Designing a minibinder against a Bacillota minor capsid protein

Target sequence: MNIAKDISTLLQSITNNICIDEMQDDGTDNCITVYHSGGNKPQYFFGGTKQIENPSIQVRVRHQNRKDALNWCYKVKNILDGKSNFTINNNNYILVTLSSDILNLGRDNQGRVHYSLNFNIQVTRNN

Starting binder sequence: SEEDDQLLLEHAIELIALAIEGYRRALRAGDDSAEAFERFVRLLEMAAEILKVIARHEEERRRAQ

Predicted structure:
Amino acid sequence: MNIAKDISTLLQSITNNICIDEMQDDGTDNCITVYHSGGNKPQYFFGGTKQIENPSIQVRVRHQNRKDALNWCYKVKNILDGKSNFTINNNNYILVTLSSDILNLGRDNQGRVHYSLNFNIQVTRNN
Amino acid sequence: SEEDDQLLLEHAIELIALAIEGYRRALRAGDDSAEAFERFVRLLEMAAEILKVIARHEEERRRAQ
């Protein structure tokens, strides 16, 4: 199960420059990176075999232009916040919720603007 | 949509039932640990998160009318 990769496929309408778990300092300036950011331990059905998971992800927007970066952040929020009842790679996503709104992280040493958004996810796996 | 909210509601009800049954089983087996109670609380928190989203969608539909 690769939650960050699954969620990243939903963001391809914003840009083709999407990274998973790693943002290269010398990579494409204008990109989105999705990180596994932990979450709660898996919950099991007592006496059953089905497993409900409650992971978290962080979406980072890096962009040369602040207005464009913020526009990308709102597109991310619009796609993900409250998205429910979908399946990717045999994973059943019950709900994706914004847990931390758009956060300005400032500019890096190359002057690129960084923002982050955090999401909680409720998901089950098909066998 | 209202169909999505119905599915979400079914999930929330399932989580609540699971939380109650899971904790009752733990207590019957003599497990009254903080860990057992924390699992119970976490399942309820997941259900509450779903219910909050449903409530937000109902409010949005009401304002659109």

The target is a minor capsid protein from Bacillota, possibly just one domain of it, and the binder has 65 residues. The site consists mostly of target strands, which supply an aromatic run (Tyr44, Phe45, Phe46), aliphatic side chains (Ile52, Ile94, Leu95) and polar ones (Lys50, Asn85, Thr97, Gln122). Target loops add Asn54 and Ser84.

The binder starts with two helices against this site. On helix 1, Leu8, His11, Leu15 and Leu18 cover nonpolar target side chains. On helix 2, Met46 and Ile50 lie against target Gln122, while Glu49 hydrogen bonds to target Thr97 and Gln122.

Every structure and binding effect described here, however plausible, is a prediction and has not been measured. Each round makes several binder mutations at once in the parent, the best design so far.

Round 1 makes Arg39Glu, Arg42His and Val53Gln, all on helix 2, and predicted affinity is higher. Arg39 only grazes target Gln43, whereas Glu39 lies against target Phe45 and Phe46 and hydrogen bonds to the latter's backbone. His42 exchanges the arginine's contact with target Asn40 for packing on target Phe45 and a hydrogen bond to target Asn54. Gln53 rests on target Leu95, as the valine does. Closer engagement of the aromatic run may explain the gain, and this variant becomes the parent.

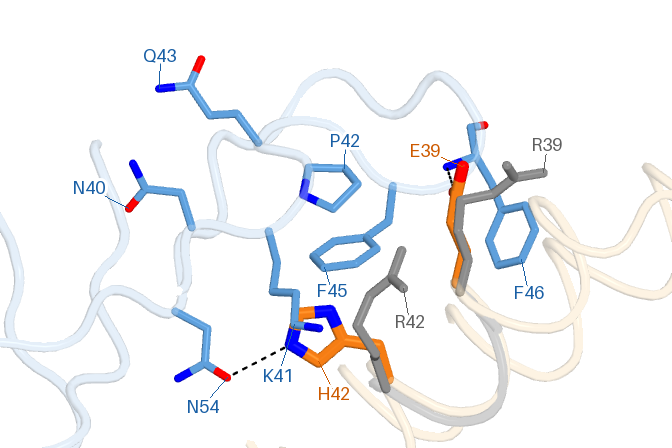
Arg42His and Arg39Glu near target Phe45, Phe46 and Asn54, with old side chains gray, new ones orange and target residues blue. Each close-up shows one of several predicted models, with close polar atoms joined by dashes; only those that persist from model to model count as bonds in the text.

Round 2 brings Arg25Lys, Arg28Ala and Ala36Tyr, and the modelled interaction gets weaker. Tyr36 reaches target Phe46 better than alanine, but Lys25 lacks the arginine's hydrogen bond to that residue's backbone. The binder's Tyr23, Glu39 and His42 also lose contacts with the aromatic run, which may outweigh the new packing. Position 28 has no lasting target contact with either side chain. The parent stays.

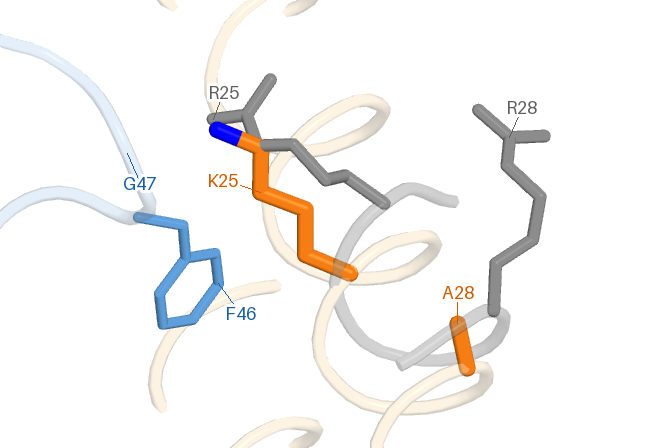
Arg25Lys and Arg28Ala, shown with target Phe46 and Gly47.

In round 3, Asp4Arg, Ala36Ser and Ile50Phe are predicted to be severely damaging. The variant has no reliable placement on the target, so its contacts cannot be read. In the parent, Asp4 makes a backbone hydrogen bond with target Asn85 and Ile50 sits against target Gln122, where a rigid ring may be too bulky. The mutations are dropped.

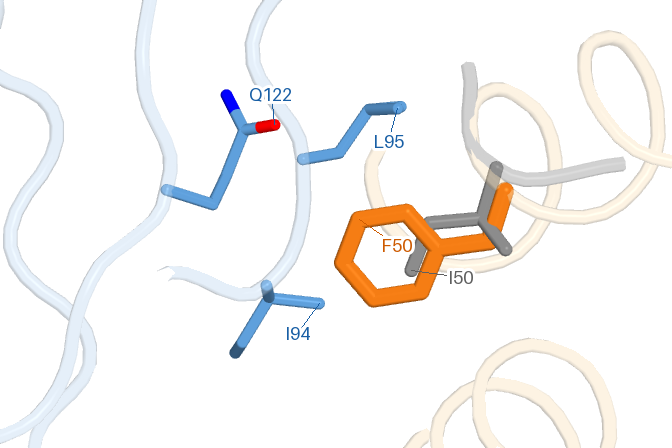
Ile50Phe beside target Ile94, Leu95 and Gln122.

Round 4 combines Arg25Lys, Ala36Tyr, Phe37Arg and His57Asn, and is superior by the score. Tyr36 again meets target Phe46, and binder Leu18 now packs against target Phe45. Lys25, Arg37 and Asn57 make no persistent target contact. Since Arg25Lys and Ala36Tyr also appear in round 2, their accompanying mutations evidently matter, although the contacts do not show how. All four pass into the new parent.

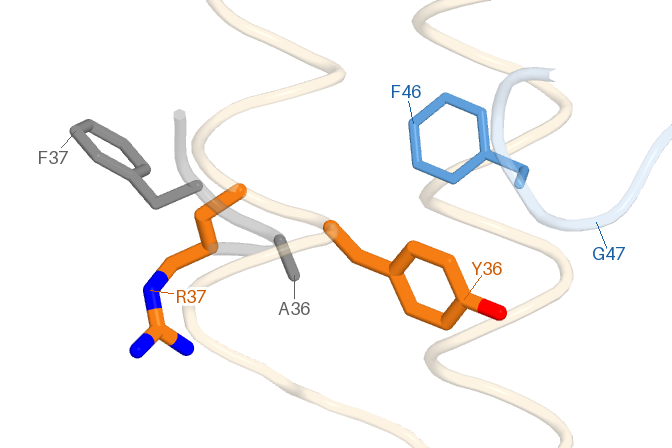
Ala36Tyr and Phe37Arg, shown with target Phe46 and Gly47.

With Leu7Lys, Glu45Gln and Ile50Val in round 5, the modelled interaction gets stronger. Lys7 keeps the leucine's contact with target Asn85, and position 45 stays clear of the target. Val50, one carbon smaller than isoleucine, only brushes target Leu95 and Gln122. Meanwhile binder His11 gains a hydrogen bond to target Gln122, His42 packs against target Asn54, and Leu18 moves from target Phe45 to Phe46. Binder Tyr23 and Glu39 lose contacts with target Phe46. The smaller valine may let the helices settle differently, but its effect is not isolated. This design is the new parent.

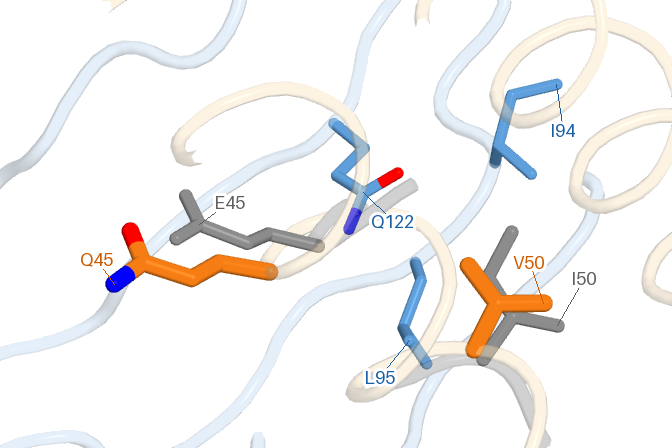
Ile50Val and Glu45Gln, shown with target Ile94, Leu95 and Gln122.

Round 6 tries Glu39Leu, Glu49Tyr and Val50Thr, and predicted affinity is much lower. Tyr49 makes neither of the glutamate's hydrogen bonds, to target Thr97 and Gln122. Thr50 bonds to target Gln122, apparently without making up the loss, and Leu39 leaves target Tyr44 for Gln43 and Phe46. The parent is kept.

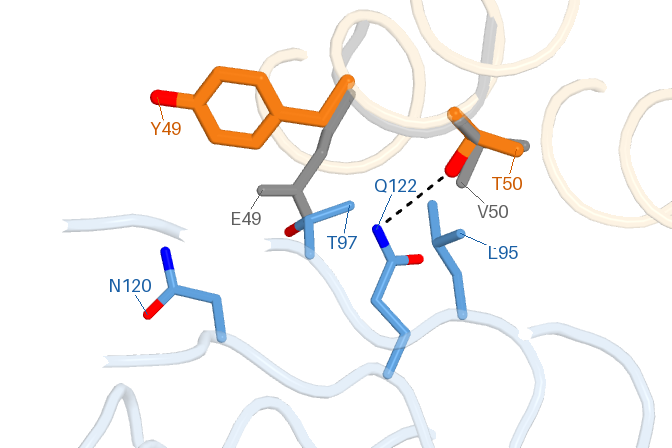
Glu49Tyr and Val50Thr near target Leu95, Thr97 and Gln122.

Glu14Tyr, Leu18Met and Gln53Leu make round 7 far inferior by the score, with no dependable binding arrangement. In the parent, Glu14 forms a salt bridge with target Lys50 and joins Leu18 against target Phe46, while Gln53 covers target Leu95. Tyrosine cannot supply the negative charge, which is one possible cause. The variant is discarded.

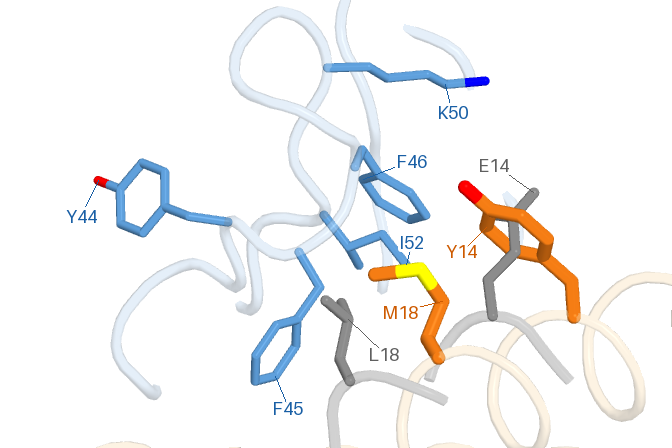
Leu18Met and Glu14Tyr near target Phe46, Lys50 and Ile52.

Round 8 introduces Asp4Arg, Leu8Tyr and Leu43Tyr, a set predicted to be very damaging. The model cannot place this binder with confidence. The parent's Leu8 fits against target Ser84 and Ile94, and its Leu43 against target Tyr44, so larger polar rings might crowd either spot. None is retained.

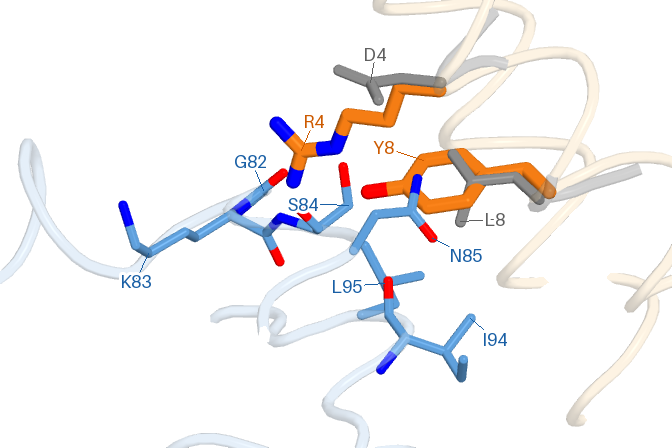
Leu8Tyr and Asp4Arg laid onto the parent's pose, near target Ser84, Asn85 and Ile94.

In round 9, Leu8Phe, Leu18Tyr and Glu39Ala give much lower predicted affinity, and the binder's position is again uncertain. Rings replace two packing leucines, and alanine removes most of the side chain that meets target Tyr44. Crowding and lost packing could both contribute. The parent stands.

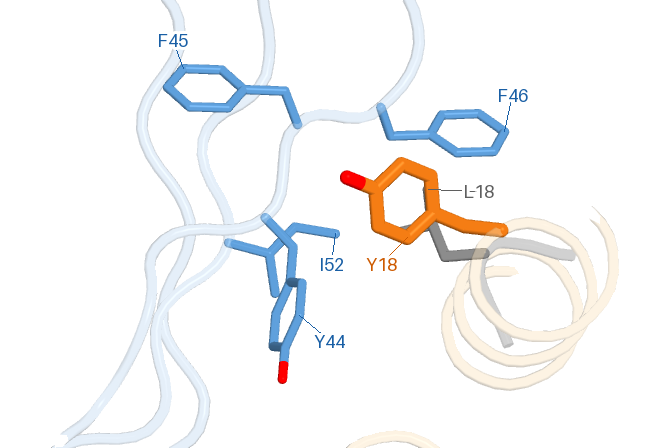
Leu18Tyr laid onto the parent's pose, beside target Tyr44, Phe45, Phe46 and Ile52.

Round 10 makes Glu14Lys, Leu43Ile and Glu49Leu, and the modelled interaction gets far weaker. Lys14 loses both the salt bridge and the packing, as might be expected of a positive charge near target Lys50. Leu49 has no polar side-chain group for target Thr97 or Gln122, and Ile43 gives up target Tyr44. Binder Gln53 gains a contact with target Gly82, but the variant is rejected.

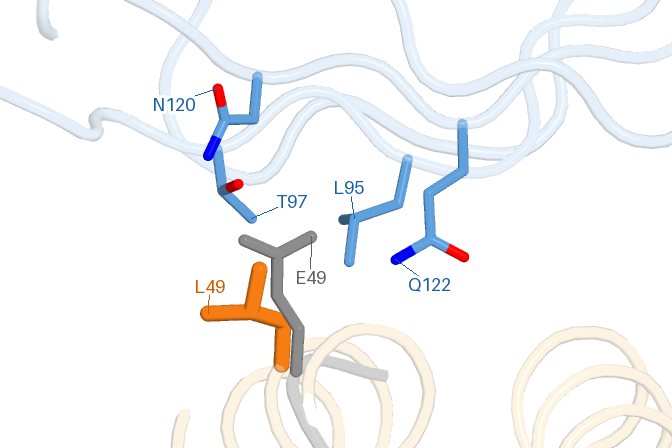
Glu49Leu near target Leu95, Thr97 and Gln122.

Round 11, with Glu14Asp, Leu15Phe and Glu49Val, is inferior by the score. Asp14 keeps the charge but hardly reaches target Lys50, which suggests that length matters too. Val49 loses the glutamate's hydrogen bonds, and binder His11 loses its bond to target Gln122. Phe15 still covers target Ile52. Regained contacts between binder Tyr23 and Glu39 and target Phe46 may soften the loss, but the parent remains.

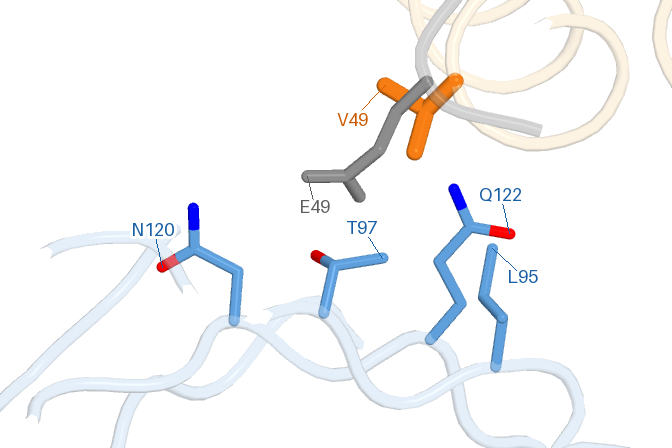
Glu49Val near target Leu95, Thr97 and Gln122.

Lys7Ser, Met46His and Val50Tyr, in round 12, are predicted to be strongly damaging. Ser7 hydrogen bonds to target Asn85, His46 bonds to target Gln43 and Asn54, and Tyr50 spreads over target Ile94, Leu95 and Gln122. However, the binder shifts, losing the backbone hydrogen bond between position 46 and target Gln122, along with the bonds made by its His11 and His42. The new contacts seem to cost the original fit, and the set is dropped.

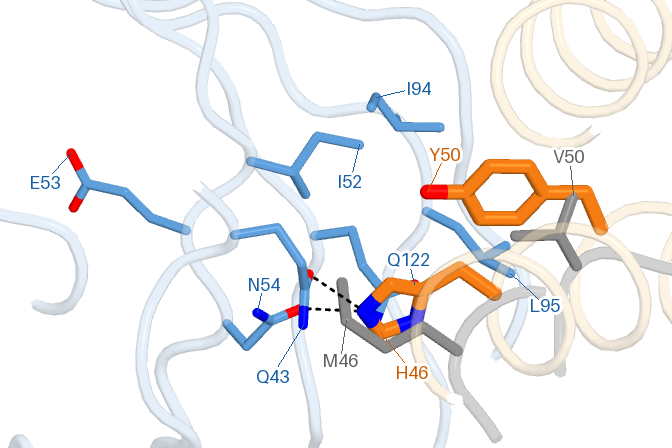
Met46His and Val50Tyr near target Gln43, Asn54, Ile94, Leu95 and Gln122.

Round 13 combines Asp4Glu, Leu18Ile, Glu39Asp and Met46Tyr, and predicted affinity is far lower. Glu4 preserves the backbone bond to target Asn85, Ile18 moves to target Lys50, and Asp39 trades target Tyr44 for Phe45 and Phe46. Tyr46 keeps the methionine's contacts and adds hydrogen bonds to target Asn40 and Asn54. Yet binder His42 loses target Asn54 and Glu49 loses its bond to target Thr97, so the ring may be displacing useful neighbors. The parent is unchanged.

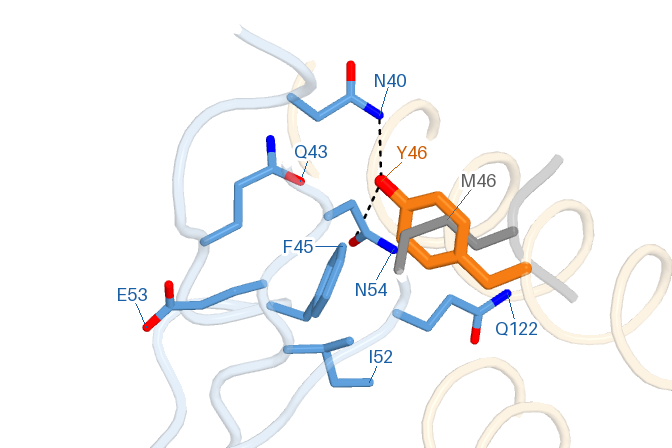
Met46Tyr among target Asn40, Phe45, Asn54 and Gln122.

With His11Ile, Leu15Gln, Met46Ser and Val50Leu in round 14, the modelled interaction gets much weaker. Ile11 still touches target Ile94 but cannot bond to target Gln122, which Gln15 now does. Leu50 covers target Ile94 and Leu95. Ser46 bonds to target Gln43 and Asn54 but lacks the methionine's packing. As in round 13, binder His42 loses target Asn54 and Glu49 its bond to target Thr97, suggesting that Met46 helps organize this polar patch. These mutations are not kept.

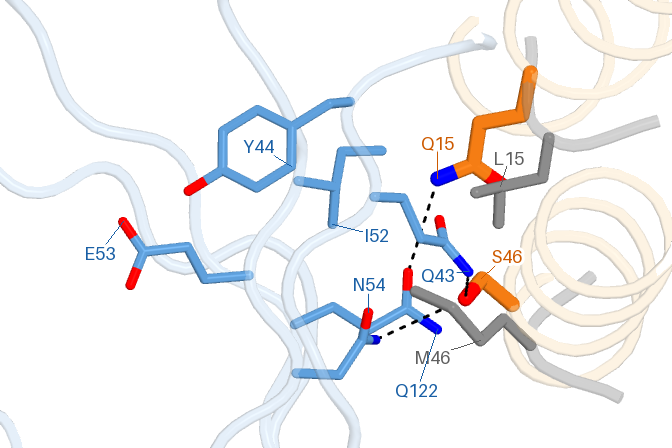
Met46Ser and Leu15Gln near target Gln43, Ile52, Asn54 and Gln122.

Round 15 brings Glu14Leu, Leu18Asp, Glu39Pro and Glu49Gln, and is far inferior by the score. Gln49 retains the glutamate's contacts, so the cause may lie elsewhere. Leu14 forfeits the salt bridge, Asp18 puts a charge against target Phe46, and Pro39, a poor helix former, leaves target Tyr44. The parent holds.

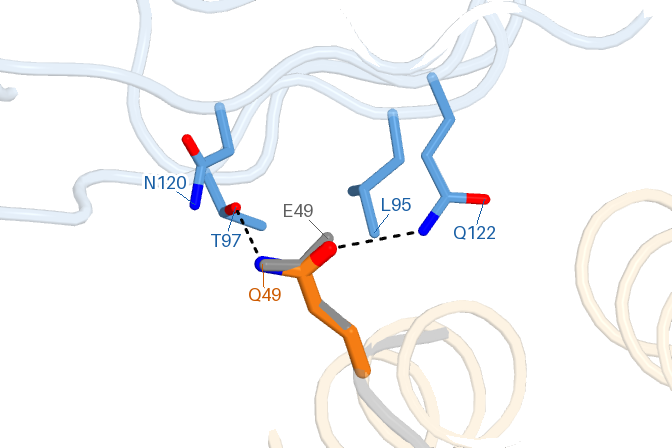
Glu49Gln near target Leu95, Thr97 and Gln122.

In round 16, Asp4Tyr, Leu8Met, Glu14Trp and Met46Thr are predicted to be highly damaging, and no trustworthy complex emerges. Tryptophan removes the charge facing target Lys50, and threonine is probably too short to pack like methionine. The effects cannot be separated, and all four are abandoned.

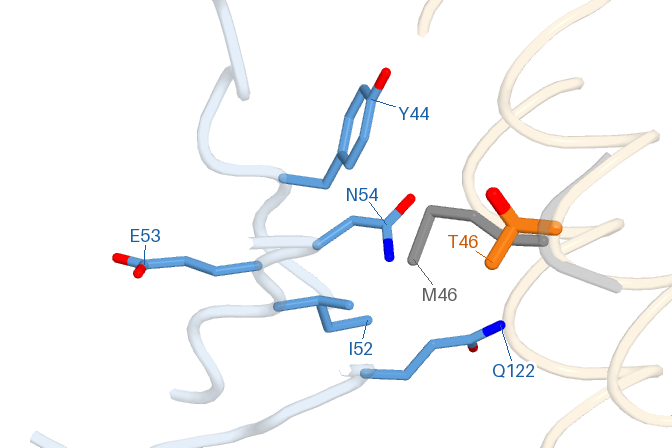
Met46Thr laid onto the parent's pose, near target Ile52, Asn54 and Gln122.

Round 17 tries Leu43Lys, Met46Gln and Gln53Met, and predicted affinity is much lower, with the docking left unresolved. The first two make nonpolar side chains polar where the parent packs against target Tyr44, Asn54 and Gln122. Burying such groups could be costly. The parent is retained.

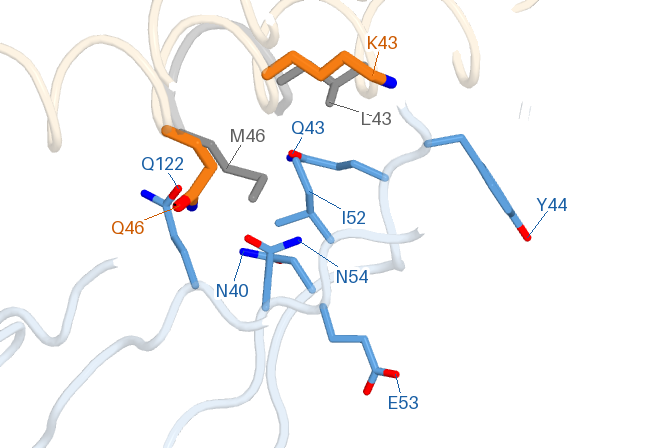
Met46Gln and Leu43Lys near target Tyr44, Asn54 and Gln122.

Asp4Asn, Leu8Ile, Glu39Phe and Met46Leu leave round 18 far inferior by the score, again without a credible placement. Ile8 and Leu46 remain nonpolar but change shape, while Phe39 adds bulk where the parent meets target Tyr44. Shape may matter as much as hydrophobicity, though no contacts are available to confirm it. The set is discarded.

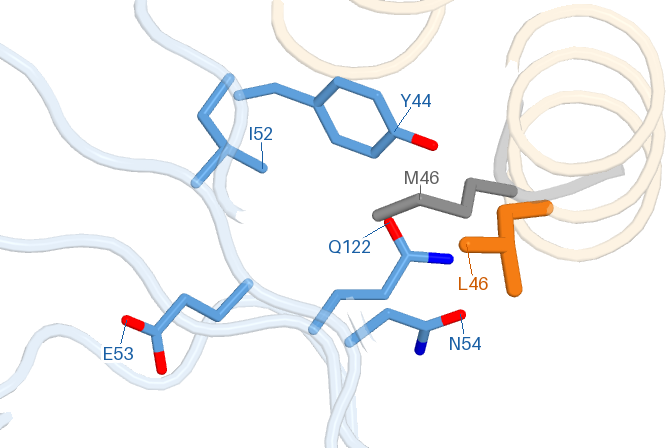
Met46Leu laid onto the parent's pose, near target Ile52, Asn54 and Gln122.

Round 19 makes Lys25Glu, Gln45Glu and Val50Thr, and the modelled interaction gets weaker. Thr50 again hydrogen bonds to target Gln122. Binder Tyr23 and Glu39 regain contacts with target Phe46, but Leu18 loses that ring and His42 its packing on target Asn54. Neither new glutamate holds a target contact, although together they make the binder more negative. The contacts give no clear cause, and the parent stays.

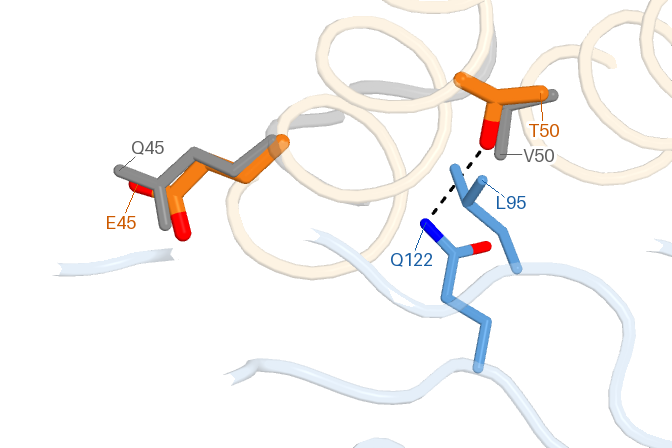
Val50Thr and Gln45Glu, shown with target Leu95 and Gln122.

The best design overall is the one from round 5, which also carries the mutations of rounds 1 and 4. Its predicted affinity is far higher than that of the starting binder, and its interface is modelled with confidence.

Final binder sequence: SEEDDQKLLEHAIELIALAIEGYRKALRAGDDSAEYREEFVHLLQMAAEVLKQIARNEEERRRAQ

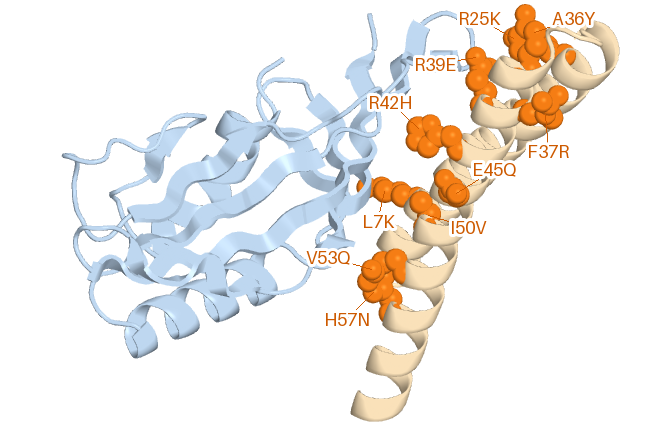
The final complex, with the target pale blue, the binder pale orange and side chains that differ from the start as orange spheres.

What the predictions favor must be inferred from groups of mutations, since none is tested alone. On helix 1, they favor leucines at 8, 15 and 18, against target Ile94, Ile52 and Phe46 respectively. They also favor His11, which both packs and hydrogen bonds, and Glu14, with the charge and reach to pair with target Lys50. Asp4 and Lys7 hold the start of the helix against target Asn85.

On helix 2, the predictions favor Glu39, His42 and Leu43 around target Tyr44, with the histidine also bonding to target Asn54. They prefer the flexible, nonpolar Met46 against target Asn54 and Gln122, as every variant replacing it fares far worse. Position 49 appears to need a hydrogen-bonding side chain such as glutamate for target Thr97 and Gln122. A small nonpolar residue suits position 50, and Gln53 covers target Leu95.

The predictions argue against aromatic rings at binder positions 8, 18 and 50, against shortening or neutralizing Glu14, and against nonpolar residues at 49. They also discourage adding a hydrogen bond at the expense of existing packing, since several variants gain new bonds and still have lower predicted affinity.